# Side-chain swaps in an antibody against an HxlR family regulator

The target is a DNA-binding HxlR family transcriptional regulator from Methanococcus maripaludis.

Target sequence: MSILKLLSKAYATDVLNLLNERGEMYFGEILNELDIHKSNLSKLLAEIEENGLVSLKEVSENKRMPKKYYKLTKKGLEILNKCNEIEKIQSENE

Starting antibody Fv, numbered sequentially along each chain: VH: EVQLQQSGAELVKPGSSVKISCKTSGDPFIRHPKNWVKQSHGKSLEWIGNILTSLGKARYNQKFKGKATLTVDKSSSTAYIQLNSLTSEDSAVYYCARQSPVDIGGRYDFLDYWGQGTTLTVSS VL: DIVMTQSPASLSASVGDTVTITCRASEFIDKRLTWYQQKQGGSPQLLVYAASRLADAVPSRFSGSGSGTQFSLKINRLQPEDFGTYYCQHLTLKTSAFGGGTKLEIK

Computed backbone of the complex, before any changes:
């Protein structure tokens, strides 16, 4: 799948921008900030991670369910910066 | 290098509205939530709310719901607060501030850069 | 809503003194507490974050401590430039509250 096709999916750039603004986030925190169904967020994050835009860290705090933490990679940040530059050019008249 | 430049002082009549701007330079605008803080003369700081600049999603202190509206314009790197139905109790200095997280074995937030403040005077 | 209770409200001290300002949260906030200094006529400036970490360029005579609900800011060997108002703050992505402030005045 083209990286551009992935980035055009609903919520894809919203997730990347959120992680850029907040840094590392637990899955539940991302879910709380976005109006997206849990299963759709899980699939989206898996695709974004598979393409190397974010890294996943699992942390078992109390030996209950492990928490999944997501963070932008260097590649993810570089790609997001290019996306933001494109949007800025589109919105400028000069 | 990071600067938050606020719009100038406002003198307005009761019942009117005002919109205060906060322009950011020296950093990526959409990387940092923007906070708004009220300080009445001789009194403490009050948190009004913050806004996620990437999503335009605001959070409010319950005291200021209905009084304040937070917005952003990404293209101009500017955050705004609009204050409605002004009374003399709204007279204060209003600050914008940049929110930054740090990860040091947990996530911690702080306001590392502040605007110069905007004085609002509502005269009866 | 979290309430931050700061004490004392004002404090007179001499250059060279050691002072302690306290801040209490109405519920557990771990180490999510910051301290700010506001000099007369100026904006607040970050002093301490994560309860005990000094911001850049802050002199080592400042120290923060505490966790949970009880926090302190200590200033050793007060200098003339340390006089002003100090605020504690709890801040997360969604919520915040400031303490009432402590005005530190020269004796």
């Amino acid at each position: 799948m083209s990286i551009l096709k992935l980035l055009s999916k609903a919520y894809a750039t919203d997730v990347l921008n959120l992680l850029n603004e907040r840094g590392e986030m637990y899955f539940g925190e991302i879910l709380n900030e976005l109006d997206i169904h849990k299963s759709n967020l899980s699939k989206l994050l898996a695709e974004i991670e598979e393409n190397g835009l974010v890294s996943l860290k699992e942390v078992s705090e109390n030996k209950r369910m492990p928490k999944k933490y997501y963070k932008l990679t260097k590649k993810g940040l570089e790609i997001l910066n290019k996306c933001n530059e494109i949007e800025k050019i589109q919105s400028e008249n000069e | 290098e990071v600067q938050l430049q606020q719009s100038g002082a406002e003198l307005v009549k009761p019942g009117s509205s005002v919109k205060i701007s906060c322009k950011t330079s020296g950093d990526p605008f959409i990387r940092h939530p923007k906070n708004w803080v009220k300080q009445s003369h001789g009194k403490s700081l009050e948190w009004i709310g913050n806004i996620l600049t990437s999503l335009g999603k605001a959070r409010y202190n319950q005291k200021f719901k209905g009084k304040a509206t937070l917005t952003v314009d990404k293209s101009s790197s500017t955050a705004y607060i609009q204050l409605n139905s002004l009374t003399s109790e709204d007279s204060a200095v209003y600050y914008c501030a940049r929110q930054s997280p740090v990860d040091i074995g947990g996530r911690y937030d702080f306001l590392d850069y502040w605007g110069q403040g905007t004085t609002l005077t509502v005269s009866s | 809503d979290i309430v931050m209770t700061q004490s004392p409200a004002s404090l007179s001290a001499s250059v060279g003194d050691t002072v302690t300002i306290t801040c209490r949260a109405s519920e557990f906030i771990d180490k999510r507490l910051t301290w700010y200094q506001q000099k007369q006529g100026g904006s607040p400036q970050l002093l301490v974050y994560a309860a005990s970490r000094l911001a850049d360029a802050v002199p080592s005579r400042f120290s923060g401590s505490g966790s949970g609900t009880q926090f302190s800011l200590k200033i050793n060997r007060l200098q003339p430039e340390d006089f002003g108002t100090y605020y504690c703050q709890h801040l997360t992505l969604k919520t915040s509250a400031f303490g009432g402030g402590t005005k530190l005045e020269i004796k």

All structures and outcomes described here come from computation, and none was measured in an experiment.

## 1. Heavy-chain L52E and S54L

With the paired swaps L52E and S54L in heavy-chain CDR-H2, computed binding went down. One put a negative charge in place of a hydrophobic side chain, and the other replaced a small hydroxyl-bearing residue with a greasy one. Neither the mutant nor the starting antibody had a reliable placement on the target, so no contact could account for the drop. The starting antibody remained the incumbent.

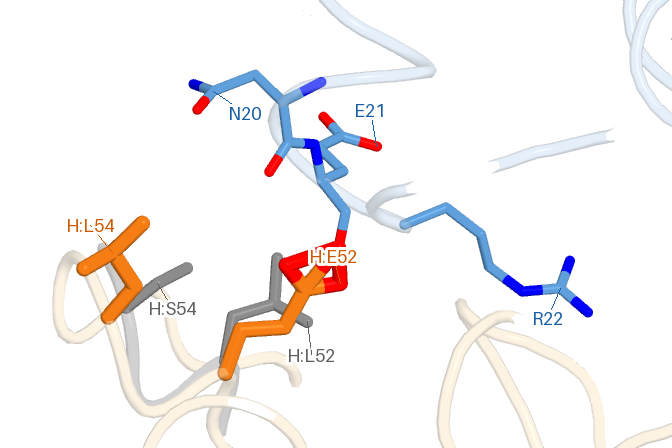
Heavy-chain L52E and S54L near target Asn20, Glu21 and Arg22, with the old binder laid onto the new pose, old side chains in gray, new ones in orange and target residues in blue. In every panel, a dashed line is a polar contact in that particular model; only those that persist from model to model count as bonds in the text.

## 2. Heavy-chain I30L and L52Y

Combining heavy-chain I30L in CDR-H1 with L52Y in CDR-H2 was expected to hurt. The first swap only moved a branch in the side chain, while the second introduced a large aromatic ring. The binding mode stayed uncertain, and this mutant alone could not separate their effects. Both were dropped.

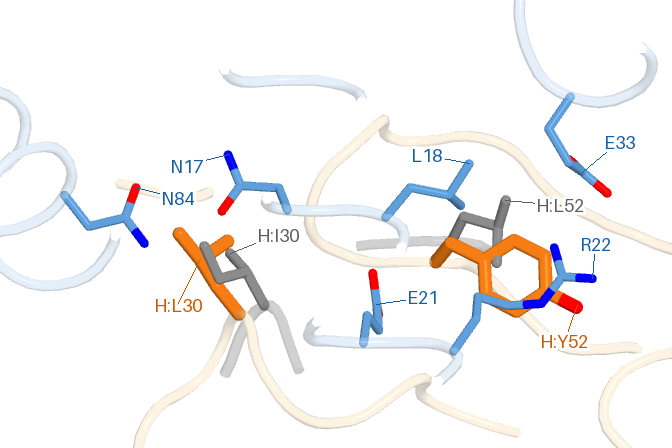
Heavy-chain I30L and L52Y with target Asn17, Leu18, Glu21, Arg22, Glu33 and Asn84.

## 3. Light-chain L93V

Light-chain L93V, in CDR-L3, left predicted binding essentially unchanged. The shorter valine rested against target Arg22, whereas the leucine's contacts had been undefined. That contact brought no clear advantage, and the incumbent kept Leu93.

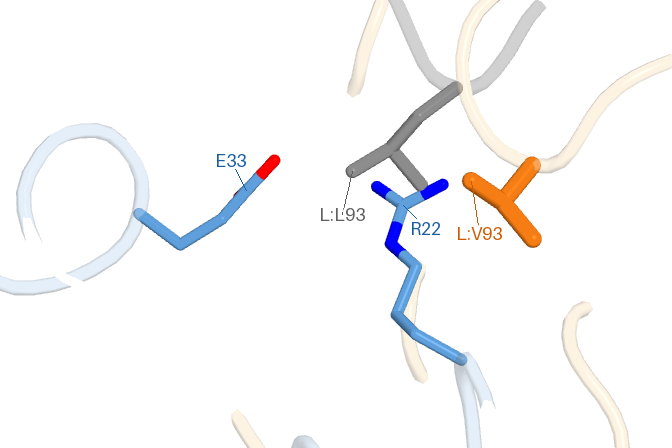
Light-chain L93V with target Arg22 and Glu33.

## 4. Heavy-chain D109L

The calculation disfavored heavy-chain D109L in CDR-H3. The swap removed a carboxylate and left a side chain unable to form salt bridges or hydrogen bonds. Losing a polar partner was one possible reason, but neither structure was certain enough to show it. Asp109 stayed.

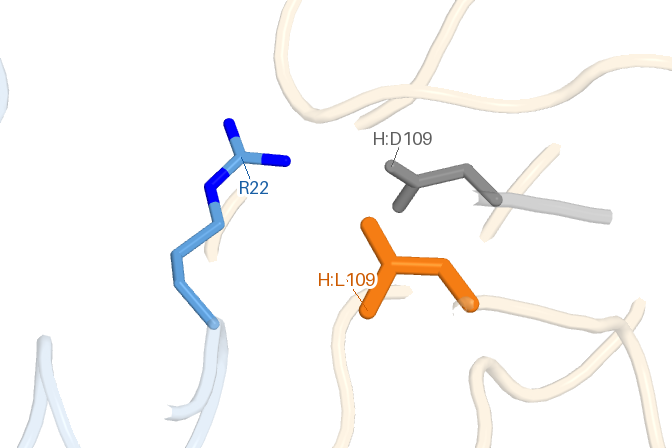
Heavy-chain D109L with target Arg22.

## 5. Heavy-chain L52F

Predicted binding was reduced by heavy-chain L52F. Phenylalanine preserved the hydrophobic character of this CDR-H2 position but traded leucine's branched shape for a broad, flat ring. No dependable pose emerged, though the result suggested that hydrophobicity alone was not enough here.

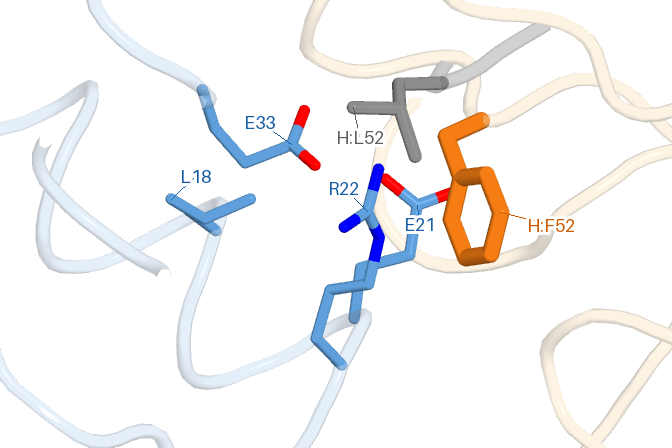
Heavy-chain L52F with target Leu18, Glu21, Arg22 and Glu33.

## 6. Heavy-chain L52N

Heavy-chain L52N sent computed binding down. Asparagine is branched like leucine but polar, and the antibody again lacked a well-defined position on the target. Taken with the phenylalanine result, this hinted that both the shape and the nonpolar surface of Leu52 mattered. The incumbent kept its leucine.

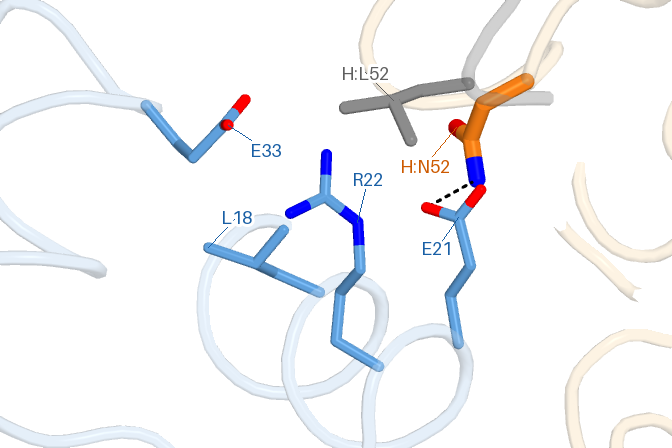
Heavy-chain L52N with target Leu18, Glu21, Arg22 and Glu33.

## 7. Heavy-chain S54V and light-chain K94Q

Heavy-chain S54V together with light-chain K94Q was disfavored by the calculation. This mutant gave up a hydroxyl in CDR-H2 and a positive charge in CDR-L3. With no trustworthy contacts to compare, the loss could not be assigned to either swap, and neither was retained.

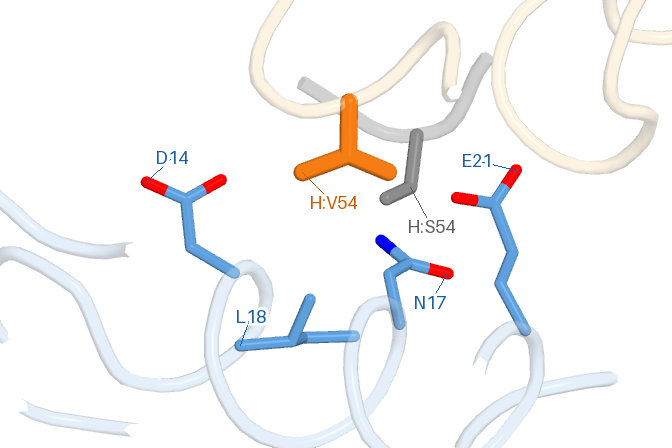
Heavy-chain S54V with target Asp14, Asn17, Leu18 and Glu21.

## 8. Heavy-chain S54H

On its own, heavy-chain S54H was expected to hurt. Histidine can form hydrogen bonds, as serine can, but needs much more room and holds its polar atoms farther from the backbone. Size may have been the problem, although the pose was too uncertain to tell. Ser54 stayed.

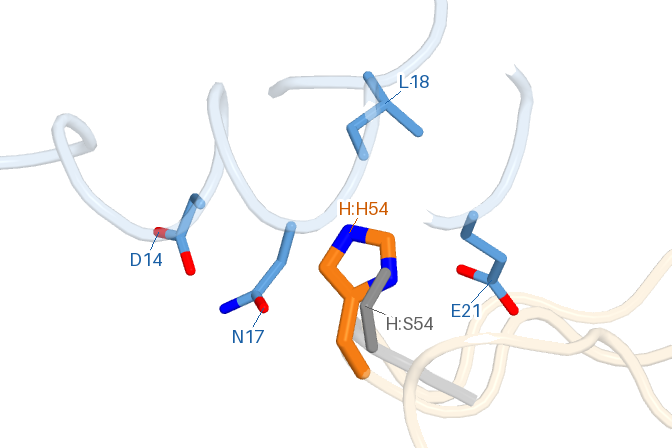
Heavy-chain S54H with target Asp14, Asn17, Leu18 and Glu21.

## 9. Heavy-chain I30L

Heavy-chain I30L alone made little difference to predicted binding. Exchanging one hydrophobic isomer for the other left the binding mode unresolved and the incumbent in place. It did suggest that L52Y had been the costly half of mutant 2.

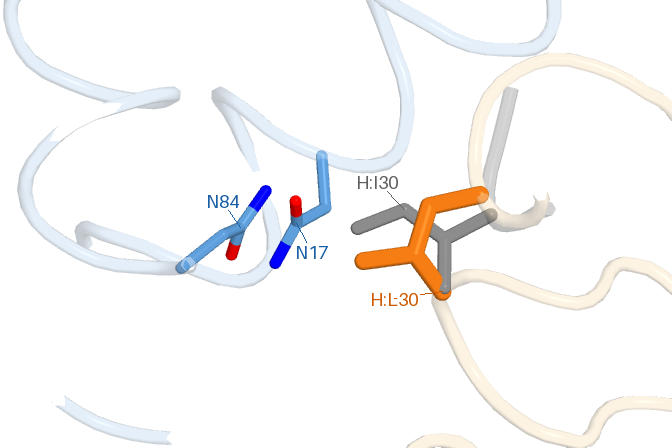
Heavy-chain I30L with target Asn17 and Asn84.

## 10. Heavy-chain S54D

Computed binding fell with heavy-chain S54D. Aspartate is fairly small, but it replaces a neutral hydrogen-bond donor with a negatively charged acceptor. That could be awkward near an acidic patch of the target, though no reliable pose supported the idea. The swap was discarded.

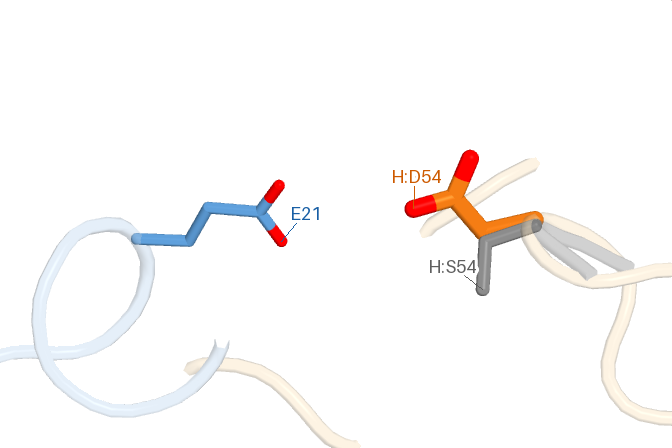
Heavy-chain S54D with target Glu21, the old binder laid onto the new pose.

## 11. Heavy-chain P33T

Heavy-chain P33T, in CDR-H1, improved predicted binding by a large margin. Where the proline-bearing antibody had lacked a settled pose, Thr33 hydrogen-bonded to target Glu21 through both its backbone and its side chain.

Proline has neither a backbone NH nor a hydroxyl to donate. Threonine supplies both, and a glutamate carboxylate is a good acceptor for them. This double grip plausibly anchored the antibody on the helix carrying Glu21. The mutant became the incumbent.

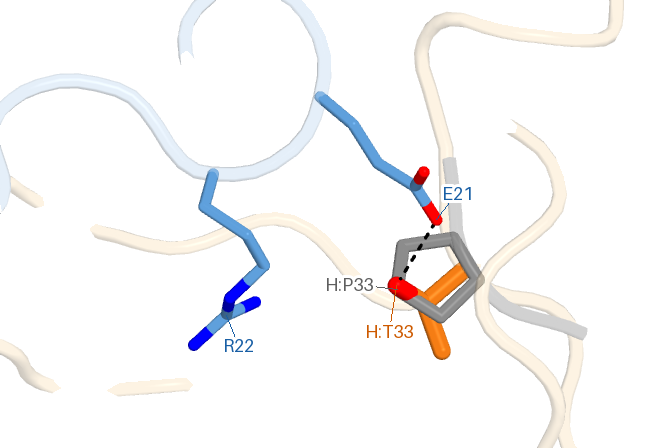
Heavy-chain P33T with target Glu21 and Arg22.

## 12. Heavy-chain P101Y

Swapping in tyrosine with heavy-chain P101Y reduced predicted binding. Pro101, in CDR-H3, had lain against target Arg22. The tyrosine kept that contact, added packing against target Gly23 and hydrogen-bonded to its backbone.

The costs appeared elsewhere. Heavy-chain Asp109 lost its salt bridge to target Arg22, heavy-chain Arg107 lost a hydrogen bond to the backbone of target Glu24, and heavy-chain Arg31 came away from target Asn20. Heavy-chain Arg59 also ended up near the like charge of target Arg22. The ring apparently disturbed more than it contributed, so Pro101 stayed.

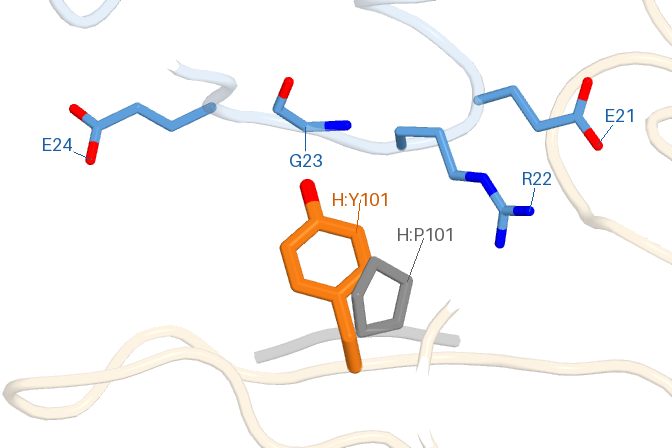
Heavy-chain P101Y with target Glu21, Arg22, Gly23 and Glu24.

## 13. Light-chain L93G

With light-chain L93G, computed binding went up. Leu93 had pressed against target Arg22, while glycine only grazed it. Meanwhile heavy-chain Leu52 gained packing against target Glu33, and heavy-chain Arg31 lost its contact with target Asn20.

Removing the side chain may have let the antibody settle more comfortably around target Arg22 and Glu33. Valine's neutral result on the starting antibody suggested that a small trim might not suffice, though that background was different. Gly93 joined Thr33 in the incumbent.

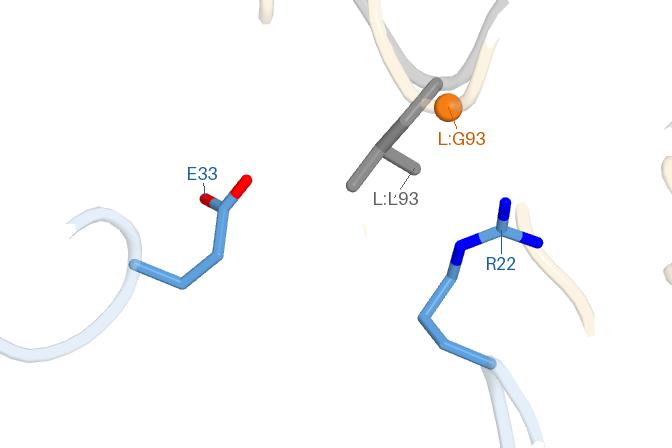
Light-chain L93G with target Arg22 and Glu33.

## 14. Heavy-chain P101N

Predicted binding was about the same after heavy-chain P101N. The proline's packing against target Arg22 gave way to a hydrogen bond from asparagine to the backbone of target Glu21. This looked like an even trade, suggesting that the position tolerated a modest polar side chain better than a large ring. The incumbent kept Pro101.

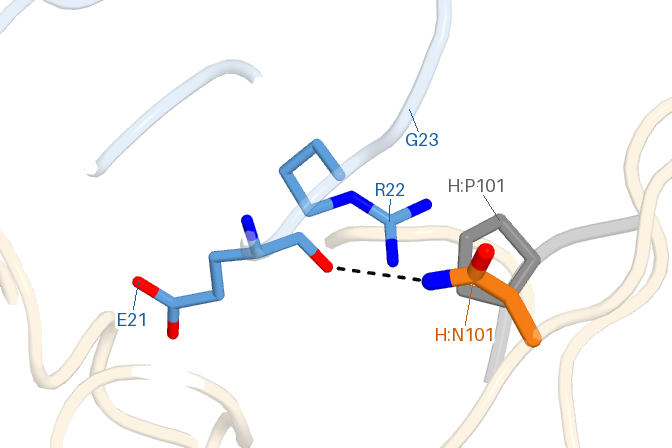
Heavy-chain P101N with target Glu21, Arg22 and Gly23.

## 15. Heavy-chain I30M and T53S

The calculation favored the heavy-chain pair I30M and T53S. In CDR-H1, Ile30 had made no consistent contact with the target, whereas the longer, more flexible methionine reached target Asn17. In CDR-H2, Thr53 had bonded to target Glu21 through both backbone and side chain, and Ser53 kept only the backbone bond.

The new packing may have outweighed the lost hydrogen bond, or the smaller serine may have eased the fit of its loop. Neither swap was tried alone, so the gain belonged to the pair. Both were carried into the incumbent.

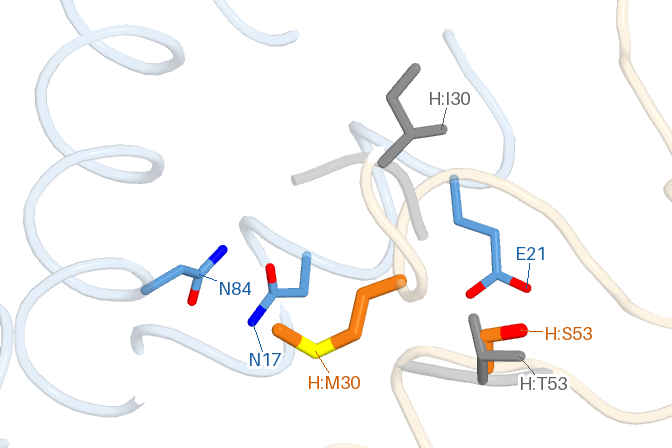
Heavy-chain I30M and T53S with target Asn17, Glu21 and Asn84, the old binder laid onto the new pose.

## 16. Heavy-chain S54W

Heavy-chain S54W drove computed binding sharply down. Ser54 had touched target Asn17 and hydrogen-bonded to target Glu21 through both backbone and hydroxyl. Tryptophan kept the Asn17 contact and the backbone bond, and added packing and a hydrogen bond with target Asp14, but lost the side-chain bond to Glu21.

Its heavy-chain neighbors also let go: Met30 of target Asn17, Leu52 of target Glu21, and Leu55 of target Leu18. The bulky ring probably pushed them off the helix. A snug site suited to a small hydroxyl would also fit the earlier losses with histidine and aspartate. Ser54 was retained.

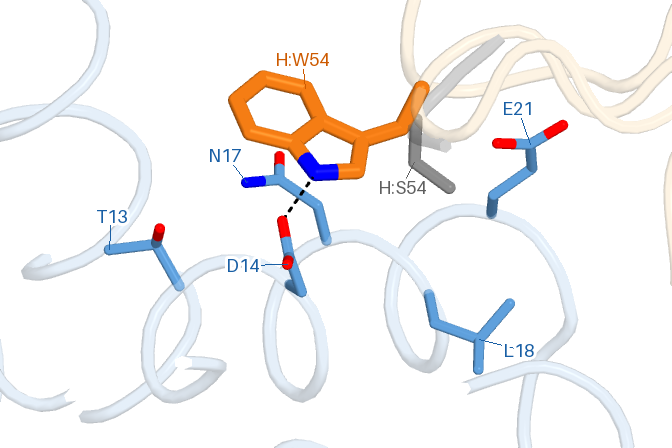
Heavy-chain S54W with target Thr13, Asp14, Asn17, Leu18 and Glu21.

## 17. Light-chain G93L

Restoring the original residue with light-chain G93L was expected to hurt. Leucine again lay against target Arg22, which glycine had scarcely reached. The added contact did not explain the loss, but the result agreed with mutant 13: in both backgrounds the calculation preferred glycine to leucine. Gly93 stayed.

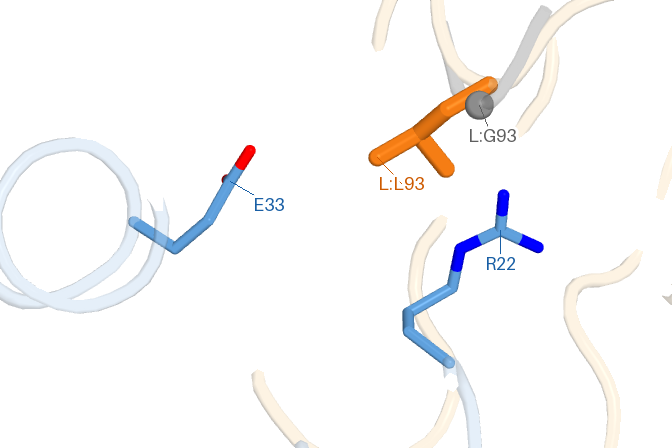
Light-chain G93L with target Arg22 and Glu33.

## 18. Heavy-chain H32R

Heavy-chain H32R, in CDR-H1, lowered predicted binding. Histidine had only brushed target Glu21, and arginine did no more, forming no salt bridge despite its opposite charge. Heavy-chain Arg31 took up packing against target Asn17 while heavy-chain Met30 lost it. The swap seemed to rearrange the loop's contacts without putting its charge to use, and it was dropped.

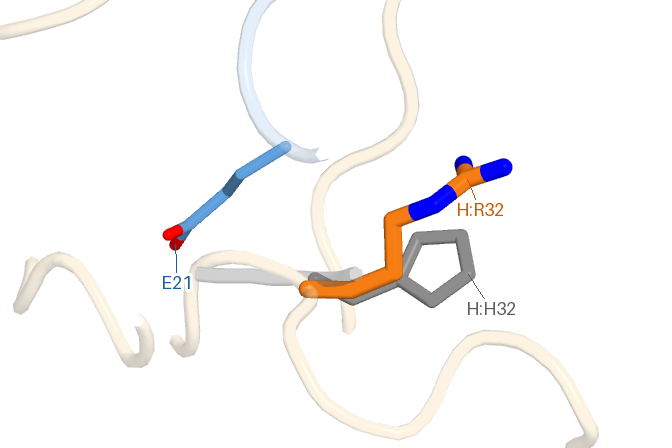
Heavy-chain H32R with target Glu21.

## What this target wants from a binder

The best design was mutant 15, carrying heavy-chain I30M, P33T and T53S with light-chain L93G. Its predicted binding was far better than that of the starting antibody, and its interface was modelled with confidence.

Final antibody sequence: VH: EVQLQQSGAELVKPGSSVKISCKTSGDPFMRHTKNWVKQSHGKSLEWIGNILSSLGKARYNQKFKGKATLTVDKSSSTAYIQLNSLTSEDSAVYYCARQSPVDIGGRYDFLDYWGQGTTLTVSS VL: DIVMTQSPASLSASVGDTVTITCRASEFIDKRLTWYQQKQGGSPQLLVYAASRLADAVPSRFSGSGSGTQFSLKINRLQPEDFGTYYCQHLTGKTSAFGGGTKLEIK

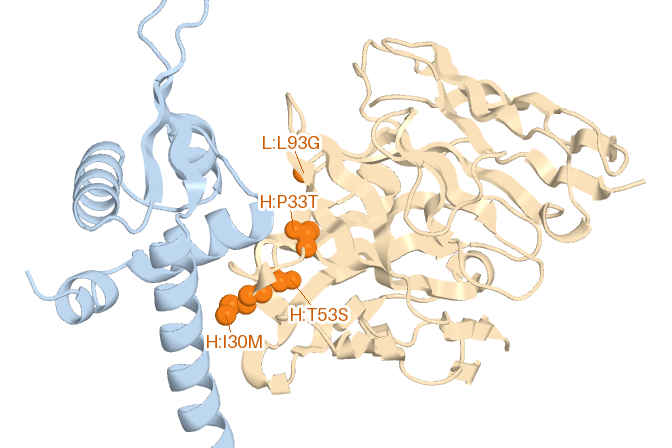
The whole final complex, with the target in pale blue, the binder in pale orange and side chains that differ from the start as orange spheres.

Above all, the predictions favored compact hydrogen-bond donors around target Glu21. Heavy-chain Thr33 and Ser54 each engaged it through backbone and side chain, and Ser53 added a backbone bond.

Beside that anchor, they favored aliphatic packing. Heavy-chain Leu52 lay against target Leu18, Glu21, Arg22 and Glu33, and every mutant that replaced it was disfavored. Heavy-chain Leu55 covered target Asp14, Leu18, Glu33 and Leu34, while heavy-chain Met30 reached target Asn17.

Complementary charges completed the modelled interface. Heavy-chain Lys57 and Arg59 formed salt bridges with target Glu33, heavy-chain Arg107 with target Glu29, and heavy-chain Asp109 with target Arg22. Of these positions only Asp109 was tested, and replacing it with leucine was disfavored. Two like-charge pairs remained unexplored: heavy-chain Asp103 near target Glu24, and heavy-chain Arg107 near target Arg22.

The predictions argued against proline at heavy-chain 33, aromatic rings at heavy-chain 52, 54 and 101, aspartate at heavy-chain 54 and arginine at heavy-chain 32. At light-chain 93 they favored glycine, leaving room beside target Arg22. Larger side chains that gained contacts of their own were disfavored when their neighbors lost hold of the target.